Side-chain choices for a minibinder against an Actinomycetota ATPase domain

The surface this binder covers is made mostly of helices and an adjoining loop, with a hydrophobic patch lying beside a run of acidic side chains. It belongs to a histidine kinase/HSP90-like ATPase domain-containing protein from Actinomycetota, and the sequence here may be just one domain of it. The minibinder has 69 residues and faces this surface with two helices.

Target sequence: MKDNGEVIRLRVPAEQFSRQLIRLAVYLVASRMDFNLAQLEDLRIAIDEASNYAVVHSAERSNLEVEIQPGKEYLEIVVTSRLAENGEARSVVPESFSRMIMESVVDAVDLEREESTCRISLRKRRDE

Starting binder: MTVAEKFEKEQRKKAEKMEKEFKKLNKKAKKAGLGKSSLRGHVKAMYEFVRGVSAIEDELEELDEAAAQ

Here is the predicted structure of the unmutated complex.
Amino acid sequence: MKDNGEVIRLRVPAEQFSRQLIRLAVYLVASRMDFNLAQLEDLRIAIDEASNYAVVHSAERSNLEVEIQPGKEYLEIVVTSRLAENGEARSVVPESFSRMIMESVVDAVDLEREESTCRISLRKRRDE
Amino acid sequence: MTVAEKFEKEQRKKAEKMEKEFKKLNKKAKKAGLGKSSLRGHVKAMYEFVRGVSAIEDELEELDEAAAQ
Repeated sequence: MKDNGEVIRLRVPAEQFSRQLIRLAVYLVASRMDFNLAQLEDLRIAIDEASNYAVVHSAERSNLEVEIQPGKEYLEIVVTSRLAENGEARSVVPESFSRMIMESVVDAVDLEREESTCRISLRKRRDE
Repeated sequence: MTVAEKFEKEQRKKAEKMEKEFKKLNKKAKKAGLGKSSLRGHVKAMYEFVRGVSAIEDELEELDEAAAQ
């Protein structure tokens, strides 16, 4: 098993189109870590959901910050966004719905909302 | 109420209903000793619902932004 110490950092507009770039980056890193097809599909679902949640709650004209960290046993992905200040973005989908989707396909989900920042951390184990 | 607001309200109700059903199924699966993979189809359905709603919301936002200029 290779120790993939590469860290990929992306800063993209907080828009739905940017999610395609994030998905491709995650897929490429995970493929290099020998994740199988089912695990790659799980990661795709999780990152699509995390990035969607981040976009729909983000401040106007803001960016998403994404870190993709390959590790020995886990792939960790962190999506960070700036929350909209006055208009709570009215999410059609409850936060618990999004969290439940992500938790069903990865090993750990940490979704934190502070006053102005949303951070979503995902961890997927290589051998699941 | 605008078309967009009506759409969002209807989809929120659908999302809440889907969430409740998934929770019930998940509890039944756990009691039956079934793993996470047993509900993969339901998770994919929930995921596809989110994608569909997001795509329509993007279209509505683009139209609103164009009209505001």

All structures and outcomes below are computational predictions, and none has been tested in the lab. Substitutions are always in the binder, and each mutant is built on and compared with the best design so far.

Mutant 1 is E8K+E16L, both in the first helix. E8 rests against target V92, and E16 only grazes target P94. The pair is predicted to be helpful and is carried forward. K8 and L16 make much the same contacts, while binder R12 gains a hydrogen bond to the backbone of target V92. Removing negative charge may suit this acidic target, but the two substitutions cannot be judged separately.

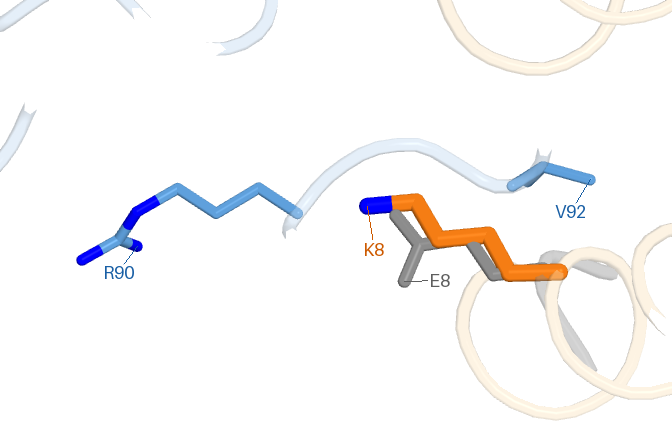
E8K beside target R90 and V92, with the old side chain in gray, the new one in orange and target residues in blue. The close-ups each come from a single predicted structure, whose polar contacts are dashed; the text counts only contacts that most of the models share.

Mutant 2 is A15E+R40K. A15 sits against target F97, and R40, in the second helix, forms a salt bridge with target D42. The calculation strongly disfavors this combination. The binder can no longer be placed reliably. Pushing a carboxylate against an aromatic ring could be costly, as could altering the salt bridge, and either may be responsible.

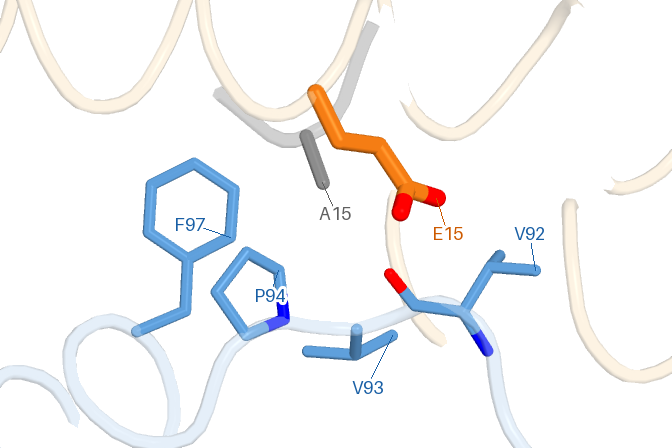
A15E with target V92, V93, P94 and F97.

Mutant 3 is M46L, in the second helix, where methionine lies against target F97 and I101. The substitution is predicted to be harmless but brings no gain, so M46 stays. Leucine reaches the same residues, which suggests that another hydrophobic side chain of similar size can do this job.

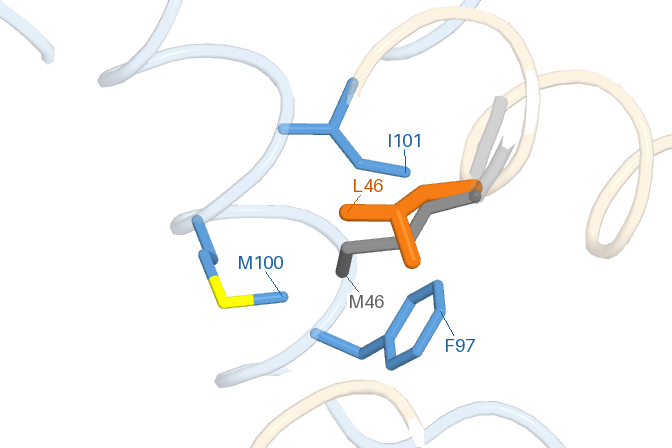
M46L with target F97, M100 and I101.

Mutant 4 is F49I, at a second-helix position that only brushes target V93 and F97. It is expected to hurt badly. Isoleucine has no stable contact with the target, and binder R12, K23 and M46 lose their respective contacts with target V92, M100 and I101. The phenylalanine may therefore support the arrangement of the binder's helices more than it grips the target.

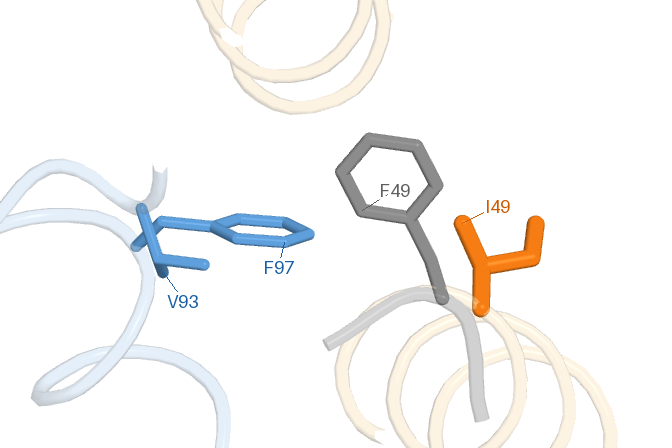
F49I with target V93 and F97.

Mutant 5 is Q11F+Y47R. Q11, in the first helix, scarcely reaches target V92, whereas Y47, in the second, hydrogen-bonds to target R44 and D48 and leans on target I45 and D48. This mutant is far inferior by the score. No dependable bound arrangement emerges. Losing a ring that combines packing with hydrogen bonding is a plausible cause, although Q11F may also contribute.

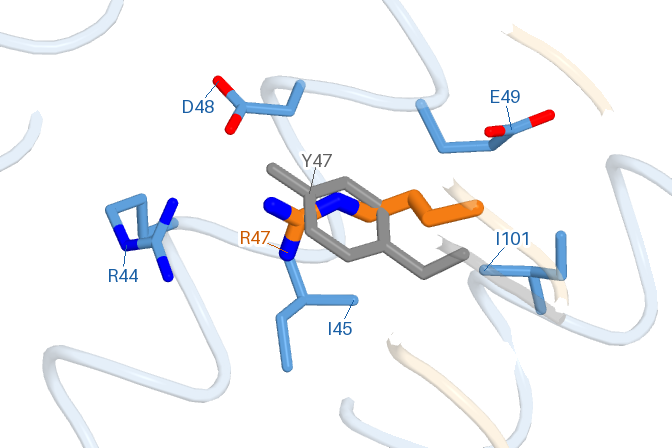
Y47R with target R44, I45, D48, E49 and I101.

Mutant 6 is E19Q+E57D. E19, in the first helix, hydrogen-bonds to target S96 and lies along target S96, F97 and M100, while E57, in the second, just reaches target V92. The pair is predicted to be neutral and is not kept. Q19 preserves those contacts and adds a hydrogen bond to the backbone of target S96, and D57 settles against target V92. Position 19 apparently can do without its charge.

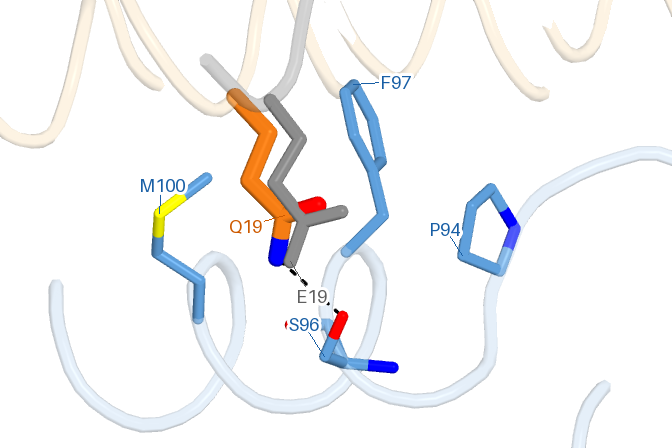
E19Q with target P94, S96, F97 and M100.

Mutant 7 is A15M, lengthening the small side chain that meets target F97. It is predicted to stabilize the complex and becomes the best design so far. Methionine spreads across target V92, V93, P94 and F97, while other binder contacts come and go. Its flexible, nonpolar chain probably fills space beside the target loop that alanine leaves empty.

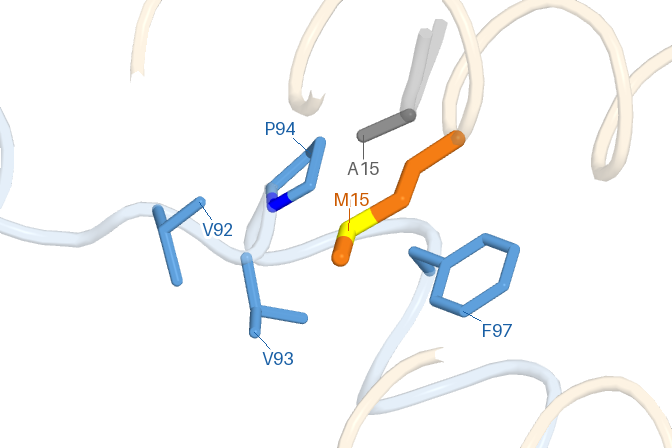
A15M with target V92, V93, P94 and F97.

Mutant 8 is E19D, which keeps the charge but shortens the side chain lying along target S96, F97 and M100. It is predicted to be very harmful. Aspartate retains the hydrogen bond to target S96 and still meets F97, but no longer reaches M100. The missing methylene likely costs packing and may leave the charge awkwardly close to nonpolar surface.

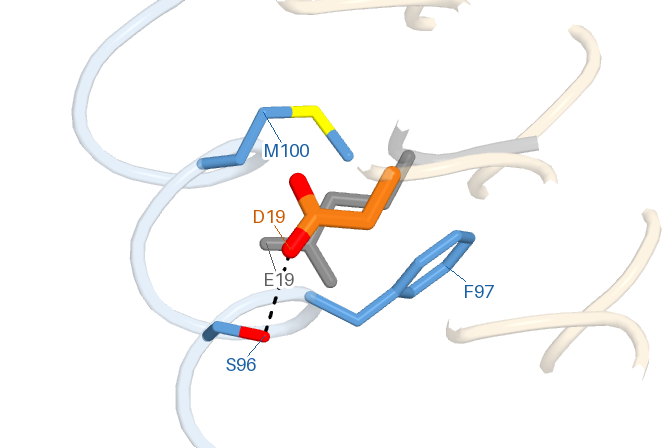
E19D with target S96, F97 and M100.

Mutant 9 is E19L, placing a nonpolar residue where glutamate hydrogen-bonds to target S96. The calculation has no real preference, and E19 remains. Leucine gives up the hydrogen bond but covers target S96, F97 and M100. Hydrophobic contact that extends to M100 seems able to stand in for the polar interaction.

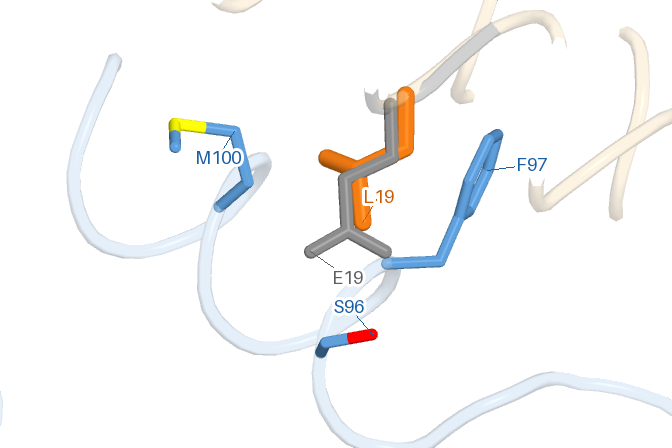
E19L with target S96, F97 and M100.

Mutant 10 is E57A, trimming a glutamate that now rests on target V92. It is favored by the calculation and is carried forward. Alanine makes no lasting target contact. Elsewhere, binder M46 regains target I101, and binder Y47 loses its hydrogen bond to target R44. The benefit may come from taking a charge away from the hydrophobic loop, or from alanine's strong preference for helices.

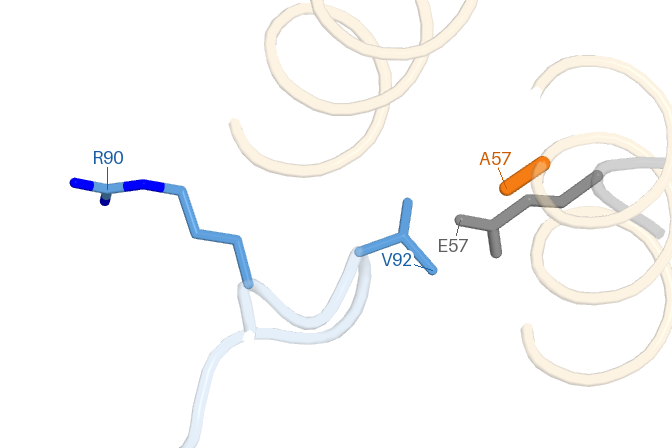
E57A with target R90 and V92.

Mutant 11 is V53Y, in the second helix, where valine also touches target V92. The substitution is predicted to destabilize the complex severely. Despite its size, tyrosine finds no consistent contact with the target, although binder M15 picks up target V92. The ring probably cannot fit where the compact valine sits.

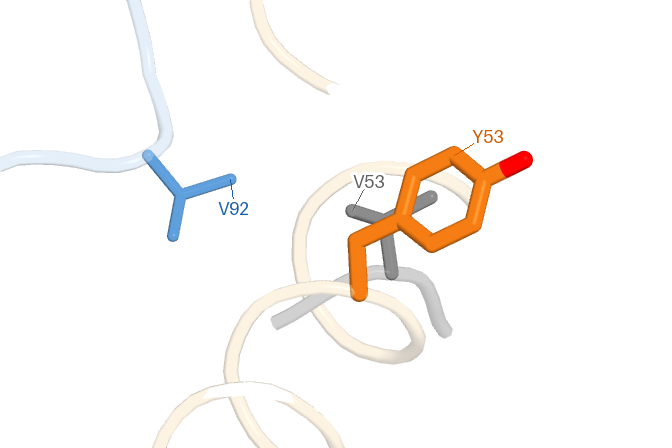
V53Y with target V92.

Mutant 12 is F22Y, adding a hydroxyl to the first-helix ring that lies on target M100. It is expected to neither help nor hurt, so F22 is retained. Tyrosine keeps that packing and hydrogen-bonds to target S104. The new bond may only repay the cost of taking both hydroxyls away from water.

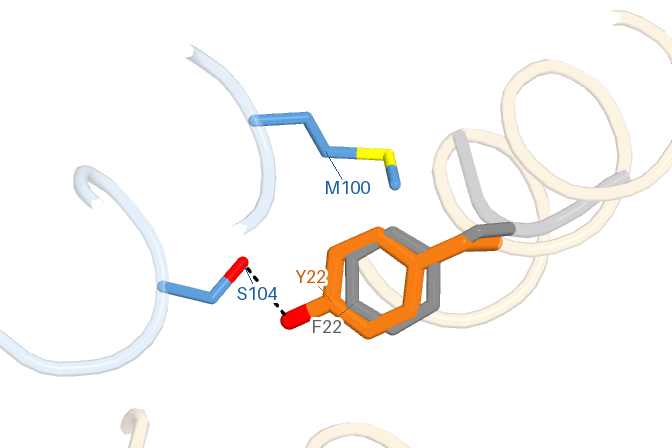
F22Y with target M100 and S104.

Mutant 13 is E19L+V43L. E19 contacts target S96, F97 and M100, and V43, in the second helix, sits against target I101 and S104. The pair is strongly disfavored by the calculation. Both leucines keep those neighbors, but binder M46 loses target I101. Since E19L alone is harmless on a slightly different background, suspicion falls on V43L, whose extra bulk may disturb a close fit.

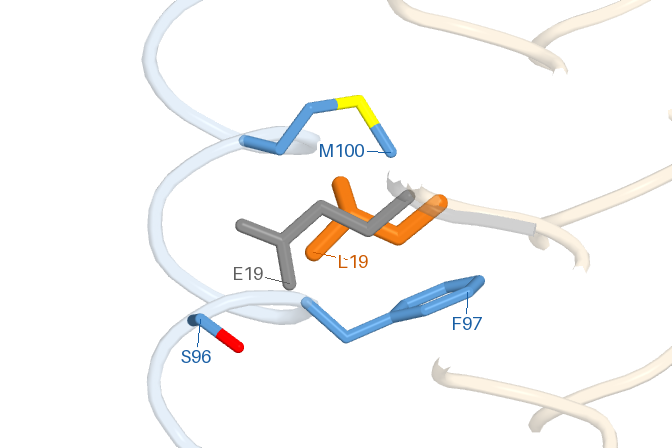
E19L with target S96, F97 and M100.

Mutant 14 is R12D+K36Y. R12, in the first helix, now hydrogen-bonds to the backbone of target S91 and lies over target V92 and P94. K36, in the second, hydrogen-bonds to the backbone of target E103 and V106. Together the substitutions are expected to hurt a great deal. D12 hardly reaches the loop, and Y36 rests on target S104 without the backbone bonds. Losing long, positive hydrogen-bond donors likely matters, though the share of each is unknown.

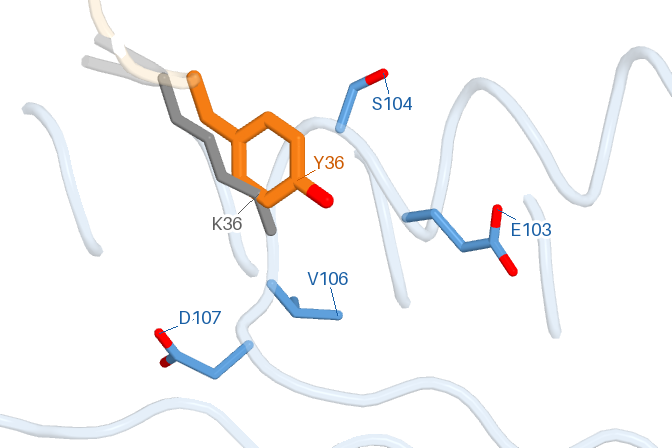
K36Y with target E103, S104, V106 and D107.

Mutant 15 is E48D, at a second-helix position in marginal contact with target R44. It is level with the best design so far by the score and is not adopted. The aspartate has no persistent target contact, and binder K44 loses its salt bridge to target E41. Both interactions may be too exposed to solvent to count for much.

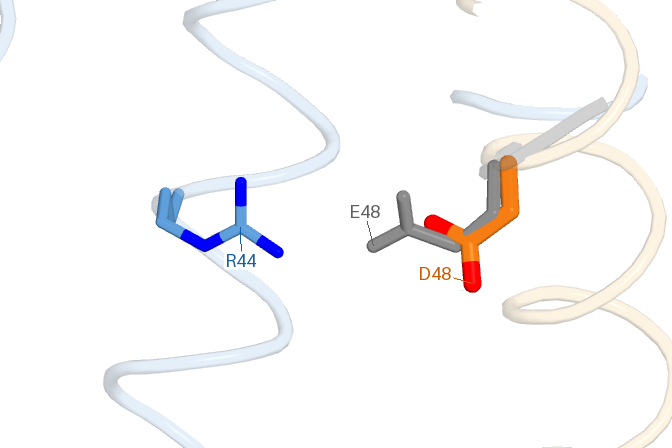
Binder E48D with target R44.

Mutant 16 is E19Y, putting an aromatic ring where glutamate meets target S96, F97 and M100. It is predicted to be harmful. Tyrosine covers the same residues without the hydrogen bond to target S96, and binder M46 loses target I101. Leucine also lacks that bond and is tolerated, so the ring's size or shape is the likelier problem.

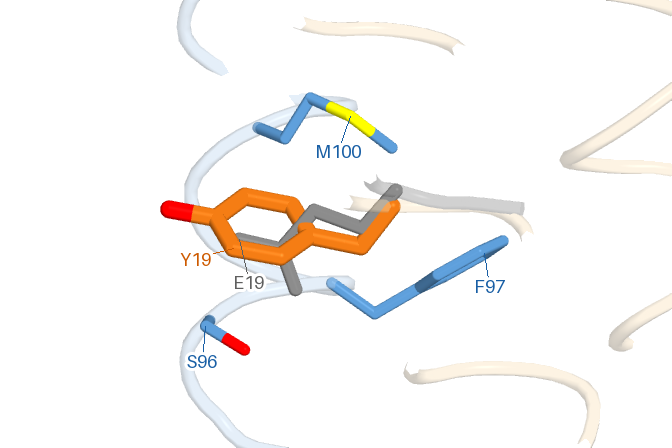
E19Y with target S96, F97 and M100.

Mutant 17 is V50S, in the second helix, where valine touches target V93 and F97. It is superior by the score and is kept. Serine contacts only F97, while binder M15 gains target V92 and binder Y47 gains target I101. Binder R51 trades one like-charged neighbor, target R44, for another, target R19. A smaller residue may let the surrounding side chains settle closer, but the contacts do not clearly explain the gain.

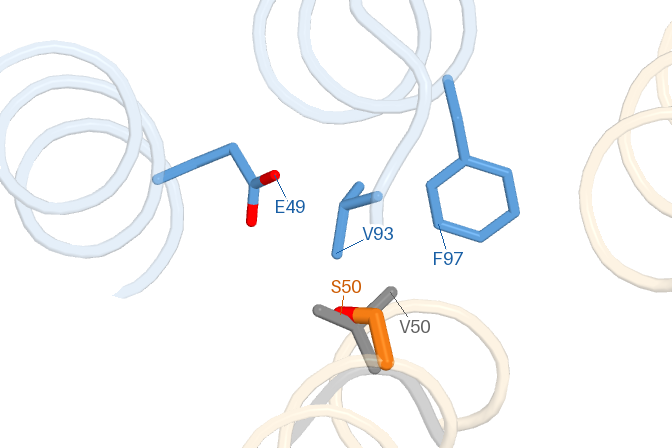
V50S with target E49, V93 and F97.

Mutant 18 is F22W+M46D. F22 lies on target M100, and M46 now meets target F97 and M100. The combination is predicted to destabilize the complex greatly. The binder's position becomes too uncertain for contacts to be read. Burying aspartate in the hydrophobic patch is a likely penalty, but crowding by tryptophan cannot be excluded.

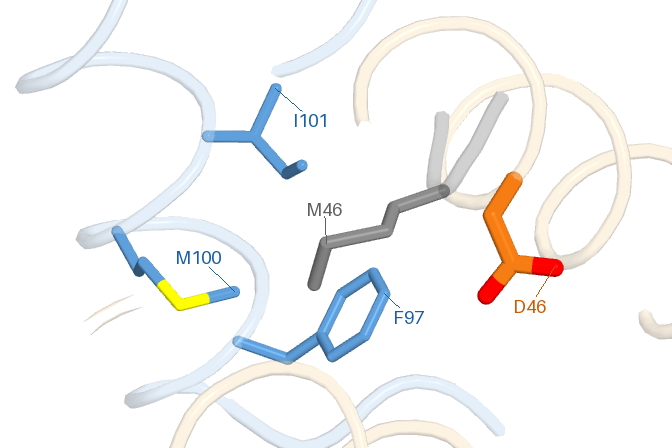
M46D, laid onto the earlier design's pose, with target F97, M100 and I101.

The best design overall is mutant 17, which carries E8K+A15M+E16L+V50S+E57A. It is far superior to the starting binder by the score, and its interface is predicted with confidence.

Final binder: MTVAEKFKKEQRKKMLKMEKEFKKLNKKAKKAGLGKSSLRGHVKAMYEFSRGVSAIADELEELDEAAAQ

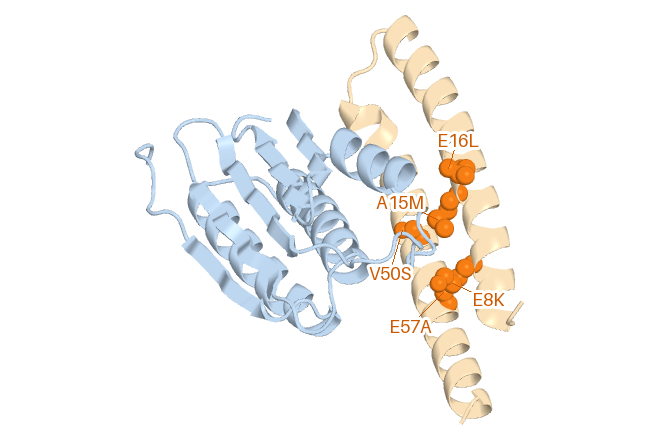
The whole final complex, with the target in pale blue, the binder in pale orange and the side chains that differ from the start as orange spheres.

The predictions favor a binder that covers target V92, V93, P94, F97, M100 and I101 with nonpolar side chains of well-matched size. On the binder, that means methionine at 15, phenylalanine or tyrosine at 22, methionine or leucine at 46, and compact valines at 43 and 53. Binder F49 is worth keeping despite its slight contact with the target. Position 19 appears to need enough reach to meet target M100 without aromatic bulk, which glutamate, glutamine and leucine all provide. Small residues are favored at 50 and 57, as is the pairing of K8 with L16.

Around that patch, the favored design holds the target backbone with binder R12 and K36, pairs binder R40 with target D42, and sets binder Y47 against target I45 and D48. The evidence for these binder residues comes from paired substitutions, so their individual importance is less certain. The predictions argue against aspartate or tyrosine at 19, isoleucine at 49, a large ring at 53, probably extra bulk at 43, and probably acidic side chains at 15 or 46, where the binder faces target F97.